Side-chain preferences of a minibinder against ribosomal protein uS17c

The surface that the binder covered on small ribosomal subunit protein uS17c consisted mostly of β-strands, with lysines and arginines interspersed among threonines, isoleucines and tyrosines. The binder was a 90-residue minibinder. All structures and binding outcomes described here were computational estimates, and none was measured.

Target sequence: MTSKETIGIVVSNKMDKTVTVRVKNPIAHKKYGKIITRTNKYYVHDPSNTCKIGDKVKIQETRPLSKNKRWKIIELIQH

Starting binder sequence: GLPEEYPEDFVEDLRKNLEELIDEIKKEGIRNPYEINELVENKIDEVLDKYFPNPSMEFIYELVFDLKTLTLYVYFFAKKKTEEFKFKFN

Co-folded model of the target and the binder:
């Protein structure tokens, strides 16, 4: 199984042991005069309830922890 | 995974919230497309939390600011249908 890691910002921590993380994937600007941003929003396992809104976190894809929760916190980069 | 489609109440409430935000942006004189995109993304997160407070699905959305037409497009991707929102700044 290949595990992916990415970095995002915590945008909600209202759930028990789960945070919502926004991962921005800037798409290269084209000469056509457009600014394009694609964003993924993931539910991420935070078993200690330690993440706060605005925290920069590293997350790792896991086997599903619930129907739609397949990510976990592996590092708090910035508090 | 991605939803099959977005609930109509979410789509309508998001449209209303974004319309109100765009009106505020115009009134405040904010012209920087990067700043506009960030403000819009923050509102999107707020509305998503209102309608999807429990882990139910993953979300992919895209903001396209067209500098030639001064138009912001917002796309919400689903398996069967992409929702599109269009806001002019002219």
């Amino acid at each position: 199984m290949t595990s992916k890691e990415t970095i995002g910002i915590v945008v909600s921590n209202k759930m028990d042991k789960t945070v919502t993380v926004r991962v921005k994937n800037p798409i290269a600007h084209k000469k056509y005069g457009k600014i394009i941003t694609r964003t993924n929003k993931y539910y991420v396992h935070d078993p200690s309830n330690t993440c706060k809104i605005g925290d920069k976190v590293k997350i790792q894809e896991t086997r599903p922890l619930s129907k739609n929760k397949r990510w976990k916190i592996i590092e708090l980069i910035q508090h | 995974g991605l939803p099959e489609e977005y609930p109509e109440d979410f789509v309508e409430d998001l449209r209303k919230n974004l319309e109100e935000l765009i009106d505020e942006i115009k009134k405040e004189g904010i012209r920087n497309p990067y700043e506009i995109n960030e403000l819009v993304e923050n509102k999107i997160d707020e509305v998503l939390d209102k309608y999807f407070p429990n882990p139910s699905m993953e979300f992919i959305y895209e903001l396209v600011f067209d500098l030639k037409t001064l138009t912001l497009y917002v796309y919400f991707f689903a398996k069967k249908k992409t929702e599109e929102f269009k806001f002019k700044f002219n």

In the starting model, the binder's first strand and the loop after it, from Phe59 to Leu67, paired backbone to backbone with the target from Lys41 back to Gly33. The binder's second helix presented Glu38, Glu41, Asp45 and Asp49 to a basic patch formed by target Arg22, Lys24 and Lys41, while the loop joining helix and strand lay near target Tyr43. At each step, a script made one or two substitutions in the best design so far, termed the incumbent, and the variant was compared with it.

Binding to the target was first examined for the Y61L variant, and the predicted result was parity with the incumbent. In the binder's first strand, Tyr61 had formed a backbone hydrogen bond with target Thr39 and rested against that residue. Leucine kept both interactions and also reached target Lys41, but other contacts lapsed, including the salt bridge from binder Asp49 to that lysine. Gains and losses may have cancelled, and tyrosine was retained.

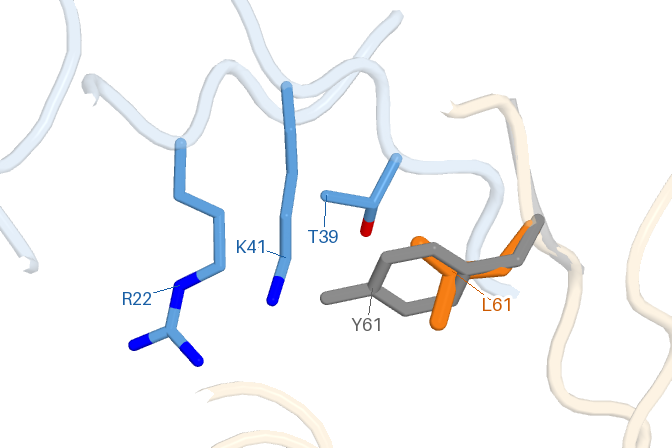
Y61L beside target Arg22, Thr39 and Lys41, with the old side chain in gray, the new one in orange and target residues in blue. Throughout, dashed lines are the polar contacts of just the one model drawn; a bond that most other predictions lack is treated as absent in the text.

N42D, in the second helix, seemed to leave predicted affinity where it was. The hydrogen bond from Asn42 to target Arg22 became a salt bridge, but binder Glu38 lost its own bridge to that arginine, and binder Asp45 left target Val11. The new carboxylate may simply have competed for an arginine already well supplied with acidic partners. It was not kept.

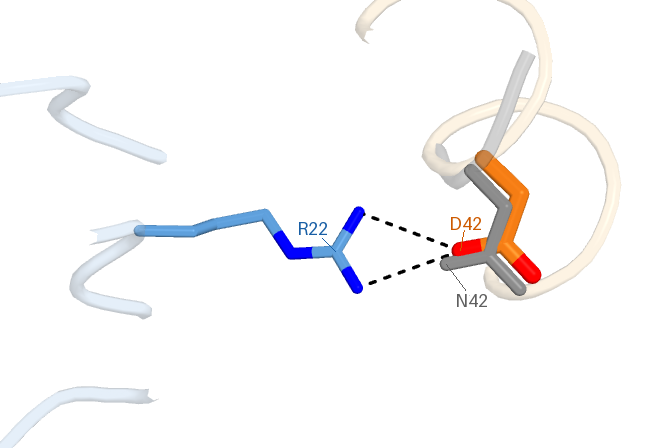
N42D shown with target Arg22.

Given F52Y and F77Y together, modelled binding stayed level. In the binder's loop, Phe52 had made a backbone hydrogen bond to target Tyr43, whereas Tyr52 had no consistent partner. In the second strand, Phe77 had packed against target Arg38, which Tyr77 only grazed. The added hydroxyl groups brought no evident benefit, and both phenylalanines remained.

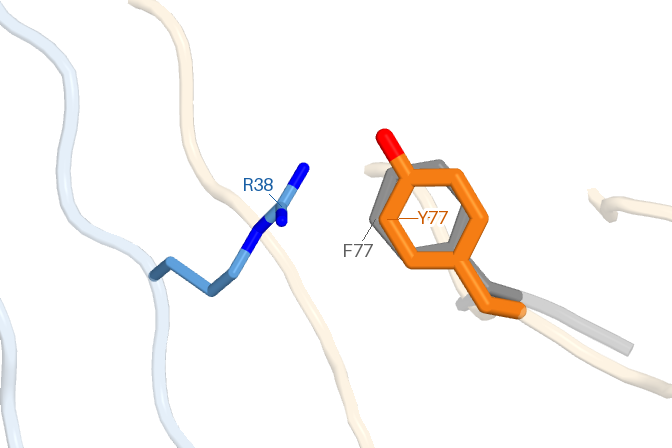
F77Y shown with target Arg38.

When S56G was introduced, the computed verdict for binding was no change. Ser56, in the binder's loop, had formed a backbone hydrogen bond with target Asn68; glycine made only marginal contact with Asn68 and Tyr43, and binder Glu41 lost its salt bridge to target Lys24. These interactions appeared dispensable, but with nothing gained, serine stayed.

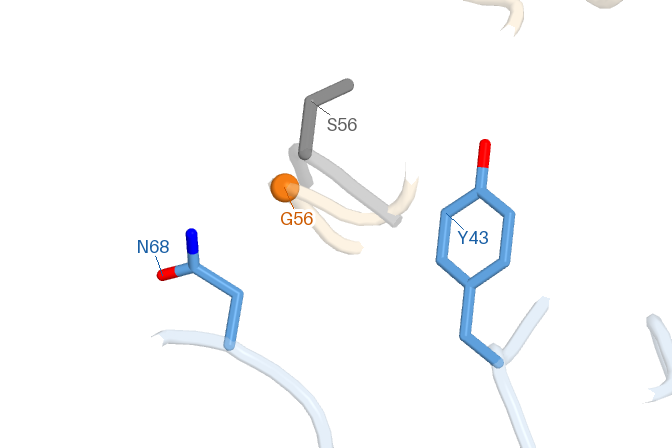
S56G near target Tyr43 and Asn68.

With F59E in place, the binder was predicted to bind the target about as well as before. Glutamate preserved the backbone pairing and packing of Phe59 with target Lys41 and added a salt bridge to it. Meanwhile, binder Glu38 lost its bridges to target Arg22 and Lys24, and binder Glu41 its bridge to Arg22. A charge pair gained on the strand was perhaps offset on the helix, and the starting design remained the incumbent.

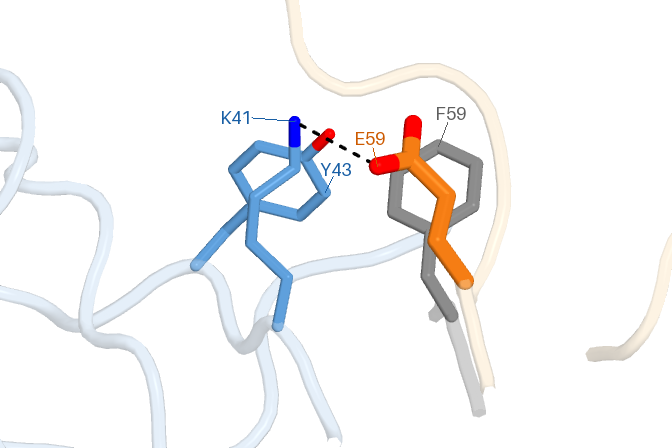
F59E beside target Lys41 and Tyr43.

What Y61W and F65Y did together, in essence, was boost predicted binding. Both first-strand positions kept their backbone bonds, to target Thr39 and Ile35 respectively. Where Tyr61 had packed only against Thr39, the larger Trp61 also covered target Arg22 and Lys41, whose long, positively charged side chains can lie favorably against an indole ring. On the helix, binder Asn37 gained hydrogen bonds to target Lys24 and Thr37, while binder Glu41 exchanged its salt bridges for a backbone hydrogen bond to Arg22. The contacts changed more visibly around Trp61 than Tyr65, but neither substitution was tested alone, so the gain could be assigned only to the pair. Both entered the incumbent.

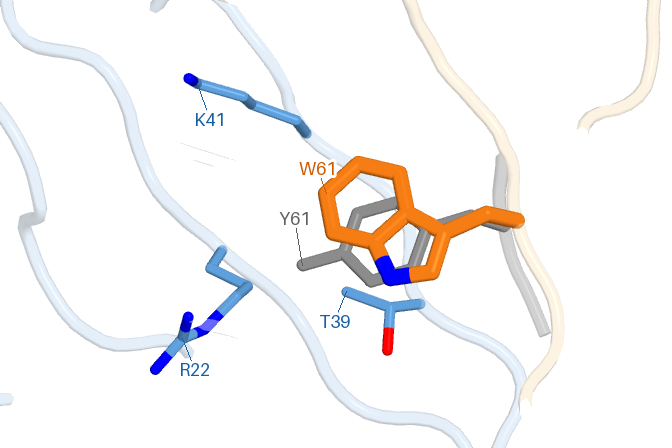
Y61W with target Arg22, Thr39 and Lys41.

The P33V variant was examined next, and its computed binding was on a par with the incumbent's. Valine packed against target Ile35 from the second helix, as proline had, suggesting that either small nonpolar residue could serve there. Binder Phe52 lost its bond to target Tyr43, and binder Glu62 its packing against target Arg38, at no evident cost. Proline was retained.

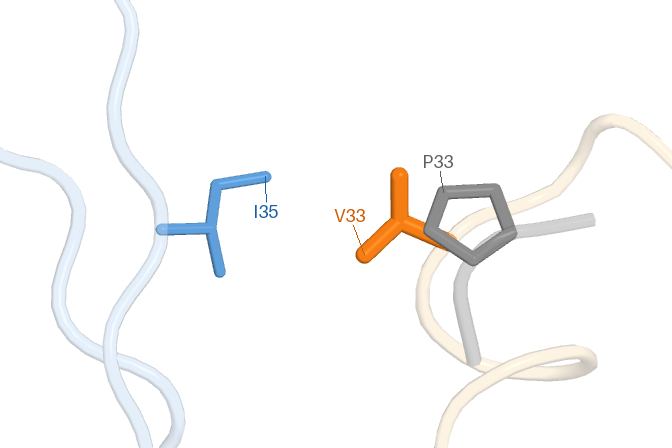
P33V beside target Ile35.

L67G appeared to leave predicted affinity far lower. Leu67, in the loop just beyond the first strand, had made a backbone hydrogen bond with target Gly33 and packed against Gly33 and Ile35. The glycine variant could not be placed reliably on the target, so its contacts were unknown. Removing the side chain and freeing the backbone may have loosened this end of the strand pairing. Leucine stayed.

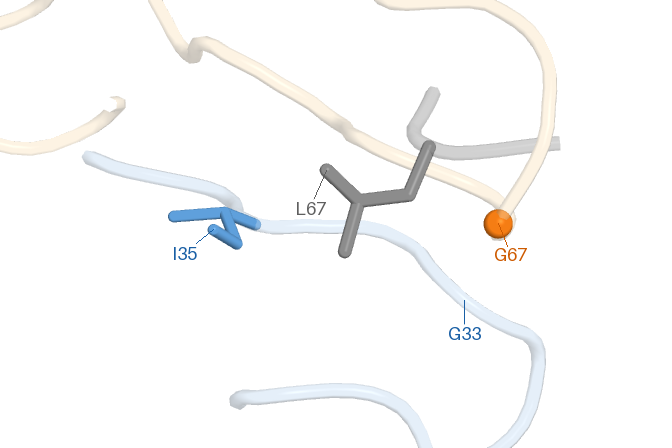
L67G superimposed on the earlier design's pose, with target Gly33 and Ile35.

Given E41Y and V64F, modelled binding dropped sharply. On the helix, binder Glu41 had hydrogen-bonded to target Arg22 and Thr39 and lain against Lys24 and Thr39; on the strand, binder Val64 had packed against target Ile36. No dependable arrangement of the complex emerged for the variant. Either aromatic ring might have crowded the interface, and losing an acid beside the basic patch might have added to the cost, but these effects could not be separated. Neither substitution was kept.

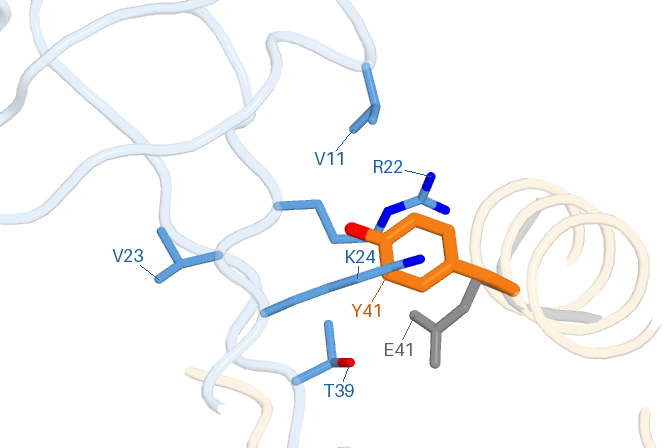
E41Y superimposed on the earlier design's pose, with target Val11, Arg22, Val23, Lys24 and Thr39.

When I60E was introduced, the verdict for predicted binding was improvement. Ile60, in the first strand, had offered target Arg38 only nonpolar contact. Glutamate maintained that packing, extended it to target Asn40 and formed a salt bridge with the arginine. Its methylene groups could plausibly stand in for isoleucine while its carboxylate complemented the positive charge. Unlike the acids tried at binder positions 42 and 59, it cost no contacts elsewhere, which may explain the difference. Glu60 was carried forward.

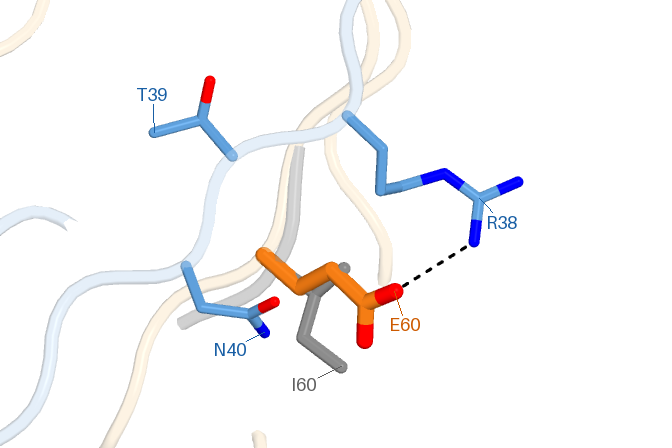
I60E with target Arg38, Thr39 and Asn40.

With M57Y in place, the binder was expected to bind the target better. The direct contacts of this loop residue did not explain the gain: Met57 had only brushed target Tyr43 and Asn68, and Tyr57 only brushed Tyr43. Elsewhere, however, binder Glu58 gained a hydrogen bond to target Trp71, binder Phe59 settled against target Tyr43, and binder Asp45 gained a backbone hydrogen bond to target Lys41. The ring may therefore have acted indirectly, by positioning its neighbors. Tyr57 joined the incumbent.

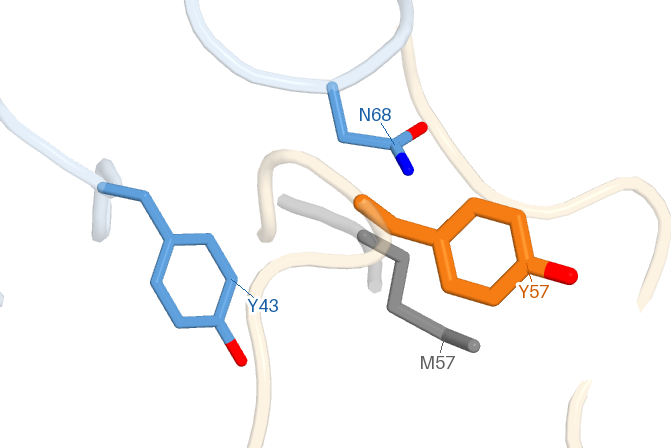
M57Y near target Tyr43 and Asn68.

The effect of N37S was essentially to leave computed binding as it was. From the second helix, Asn37 had hydrogen-bonded to target Lys24 and Thr37, whereas the shorter serine scarcely reached Thr37. Binder Glu41 regained its salt bridge with Lys24, possibly compensating for the loss. Asparagine was retained.

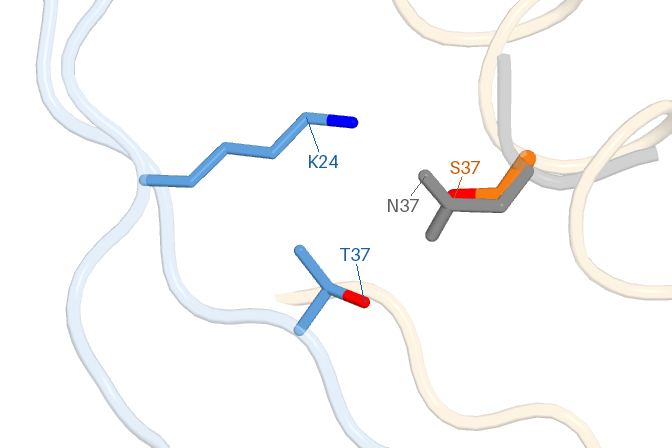
N37S beside target Lys24 and Thr37.

Binding was then examined for the Y57L variant, and the predicted result was a loss relative to the incumbent. Leucine, like tyrosine, made little contact with target Tyr43, but binder Phe59 no longer packed against that residue. This packing was thus present with tyrosine at position 57 and absent with both methionine and leucine, consistent with an indirect role that hydrophobicity alone could not fill. Tyr57 stayed.

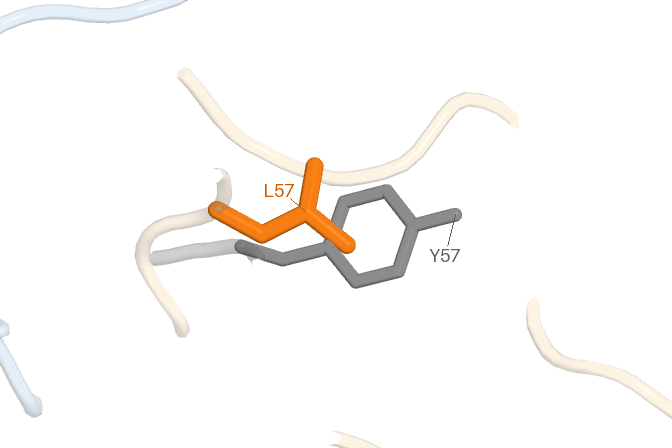
Y57L in the binder, with no target residue near enough to be drawn.

E58D seemed to leave modelled affinity unchanged. The shorter acid still rested against target Tyr42 from the binder's loop, but lacked the hydrogen bond that Glu58 had made to target Trp71. That bond was therefore unlikely to have been the main source of the gain from M57Y. The incumbent kept glutamate.

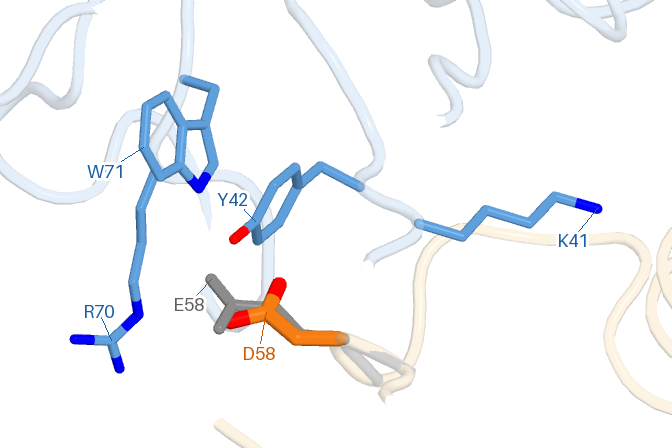
E58D with target Lys41, Tyr42, Arg70 and Trp71.

Given F77Y, this time alone, predicted binding held steady. As before, tyrosine in the second strand barely met target Arg38, against which phenylalanine had packed. Binder Glu60 gained a hydrogen bond to target Asn40, while binder Val64 lost contact with target Lys34. The exchange appeared roughly even, and Phe77 remained.

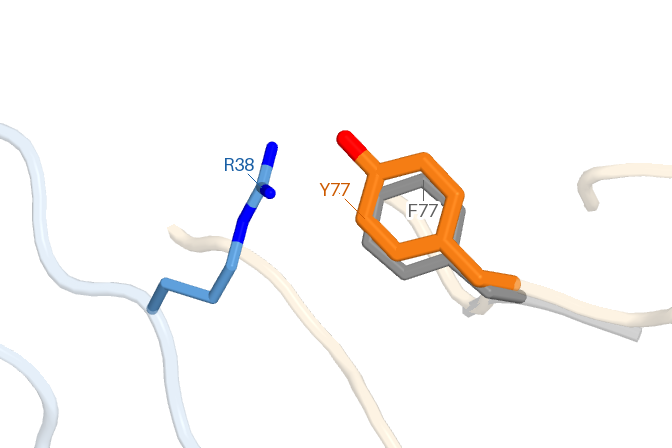
F77Y beside target Arg38.

When Y65W was introduced, the computed verdict was no change in binding. Tryptophan kept the backbone bond that Tyr65 had made with target Ile35 and added packing against it, and binder Glu41 and Glu60 gained polar contacts with target Lys24 and Asn40, respectively. Against this, binder Asn37 lost its hydrogen bonds and binder Val64 left target Lys34. The larger ring seemed mainly to redistribute contacts, and it was not adopted.

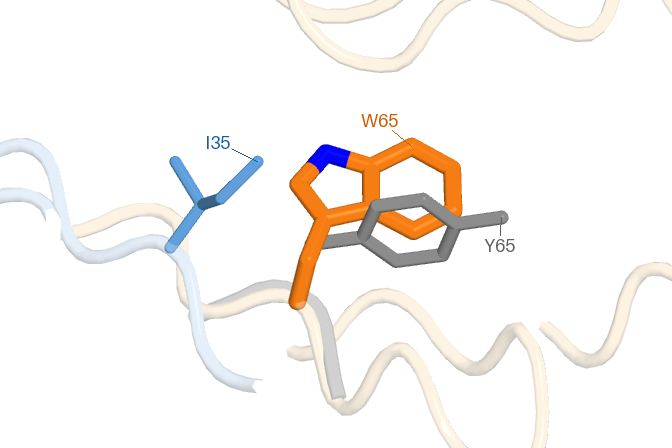
Y65W beside target Ile35.

With E41R and N42D in place, the binder was predicted to bind the target far worse. Binder Glu41 had hydrogen-bonded to target Arg22 and Thr39; Arg41 instead pressed a positive charge against target Arg22 and Lys24. Asp42 again turned a hydrogen bond with Arg22 into a salt bridge, while binder Asn37, Glu38 and Asp45 lost contacts with target Lys24, Arg22 and Val11, respectively. Because N42D alone had been neutral, albeit in an earlier design, E41R was the likelier cause, plausibly through repulsion. Neither was kept.

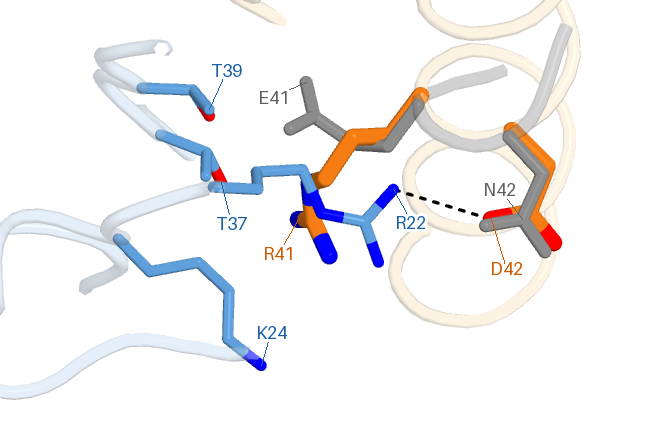
E41R and N42D with target Arg22, Lys24, Thr37 and Thr39.

The best design overall carried M57Y, I60E, Y61W and F65Y. It was predicted to bind far better than the starting design, and its interface was modelled with confidence.

Final binder sequence: GLPEEYPEDFVEDLRKNLEELIDEIKKEGIRNPYEINELVENKIDEVLDKYFPNPSYEFEWELVYDLKTLTLYVYFFAKKKTEEFKFKFN

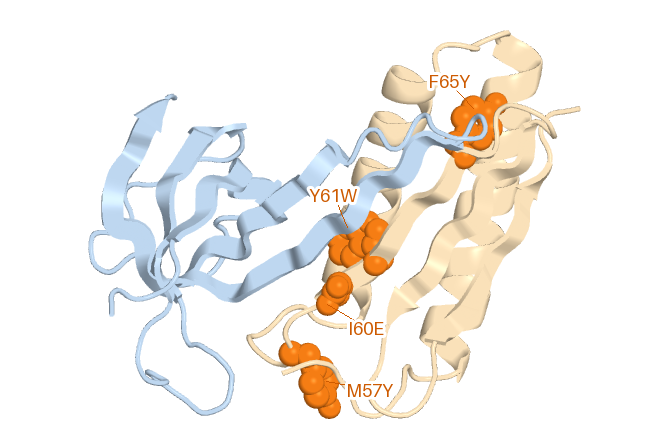
The whole final complex, with the target in pale blue, the binder in pale orange and the side chains that differ from the start as orange spheres.

Taken together, the predictions favored a binder whose strand paired with the target backbone through positions 59, 61, 63 and 65, ending in a leucine at 67 that covered target Gly33 and Ile35. Along that strand they favored glutamate at 60, joining binder Glu62 at target Arg38, and tryptophan at 61, spanning target Arg22, Thr39 and Lys41, in combination with tyrosine at 65. In the preceding loop, tyrosine at 57 was preferred to methionine or leucine despite hardly touching the target. On the helix, binder Glu38, Glu41, Asp45 and Asp49 supplied an acidic face for the target's basic patch.

The predictions argued against glycine at binder position 67, against the combination of aromatic residues at 41 and 64, and most probably against a positive charge at 41. Positions 33, 37, 42, 52, 56, 58, 59 and 77 tolerated the replacements tried without benefiting from them. Even on this basic surface, an added acid improved predicted binding only where it made a salt bridge and left the existing contacts intact.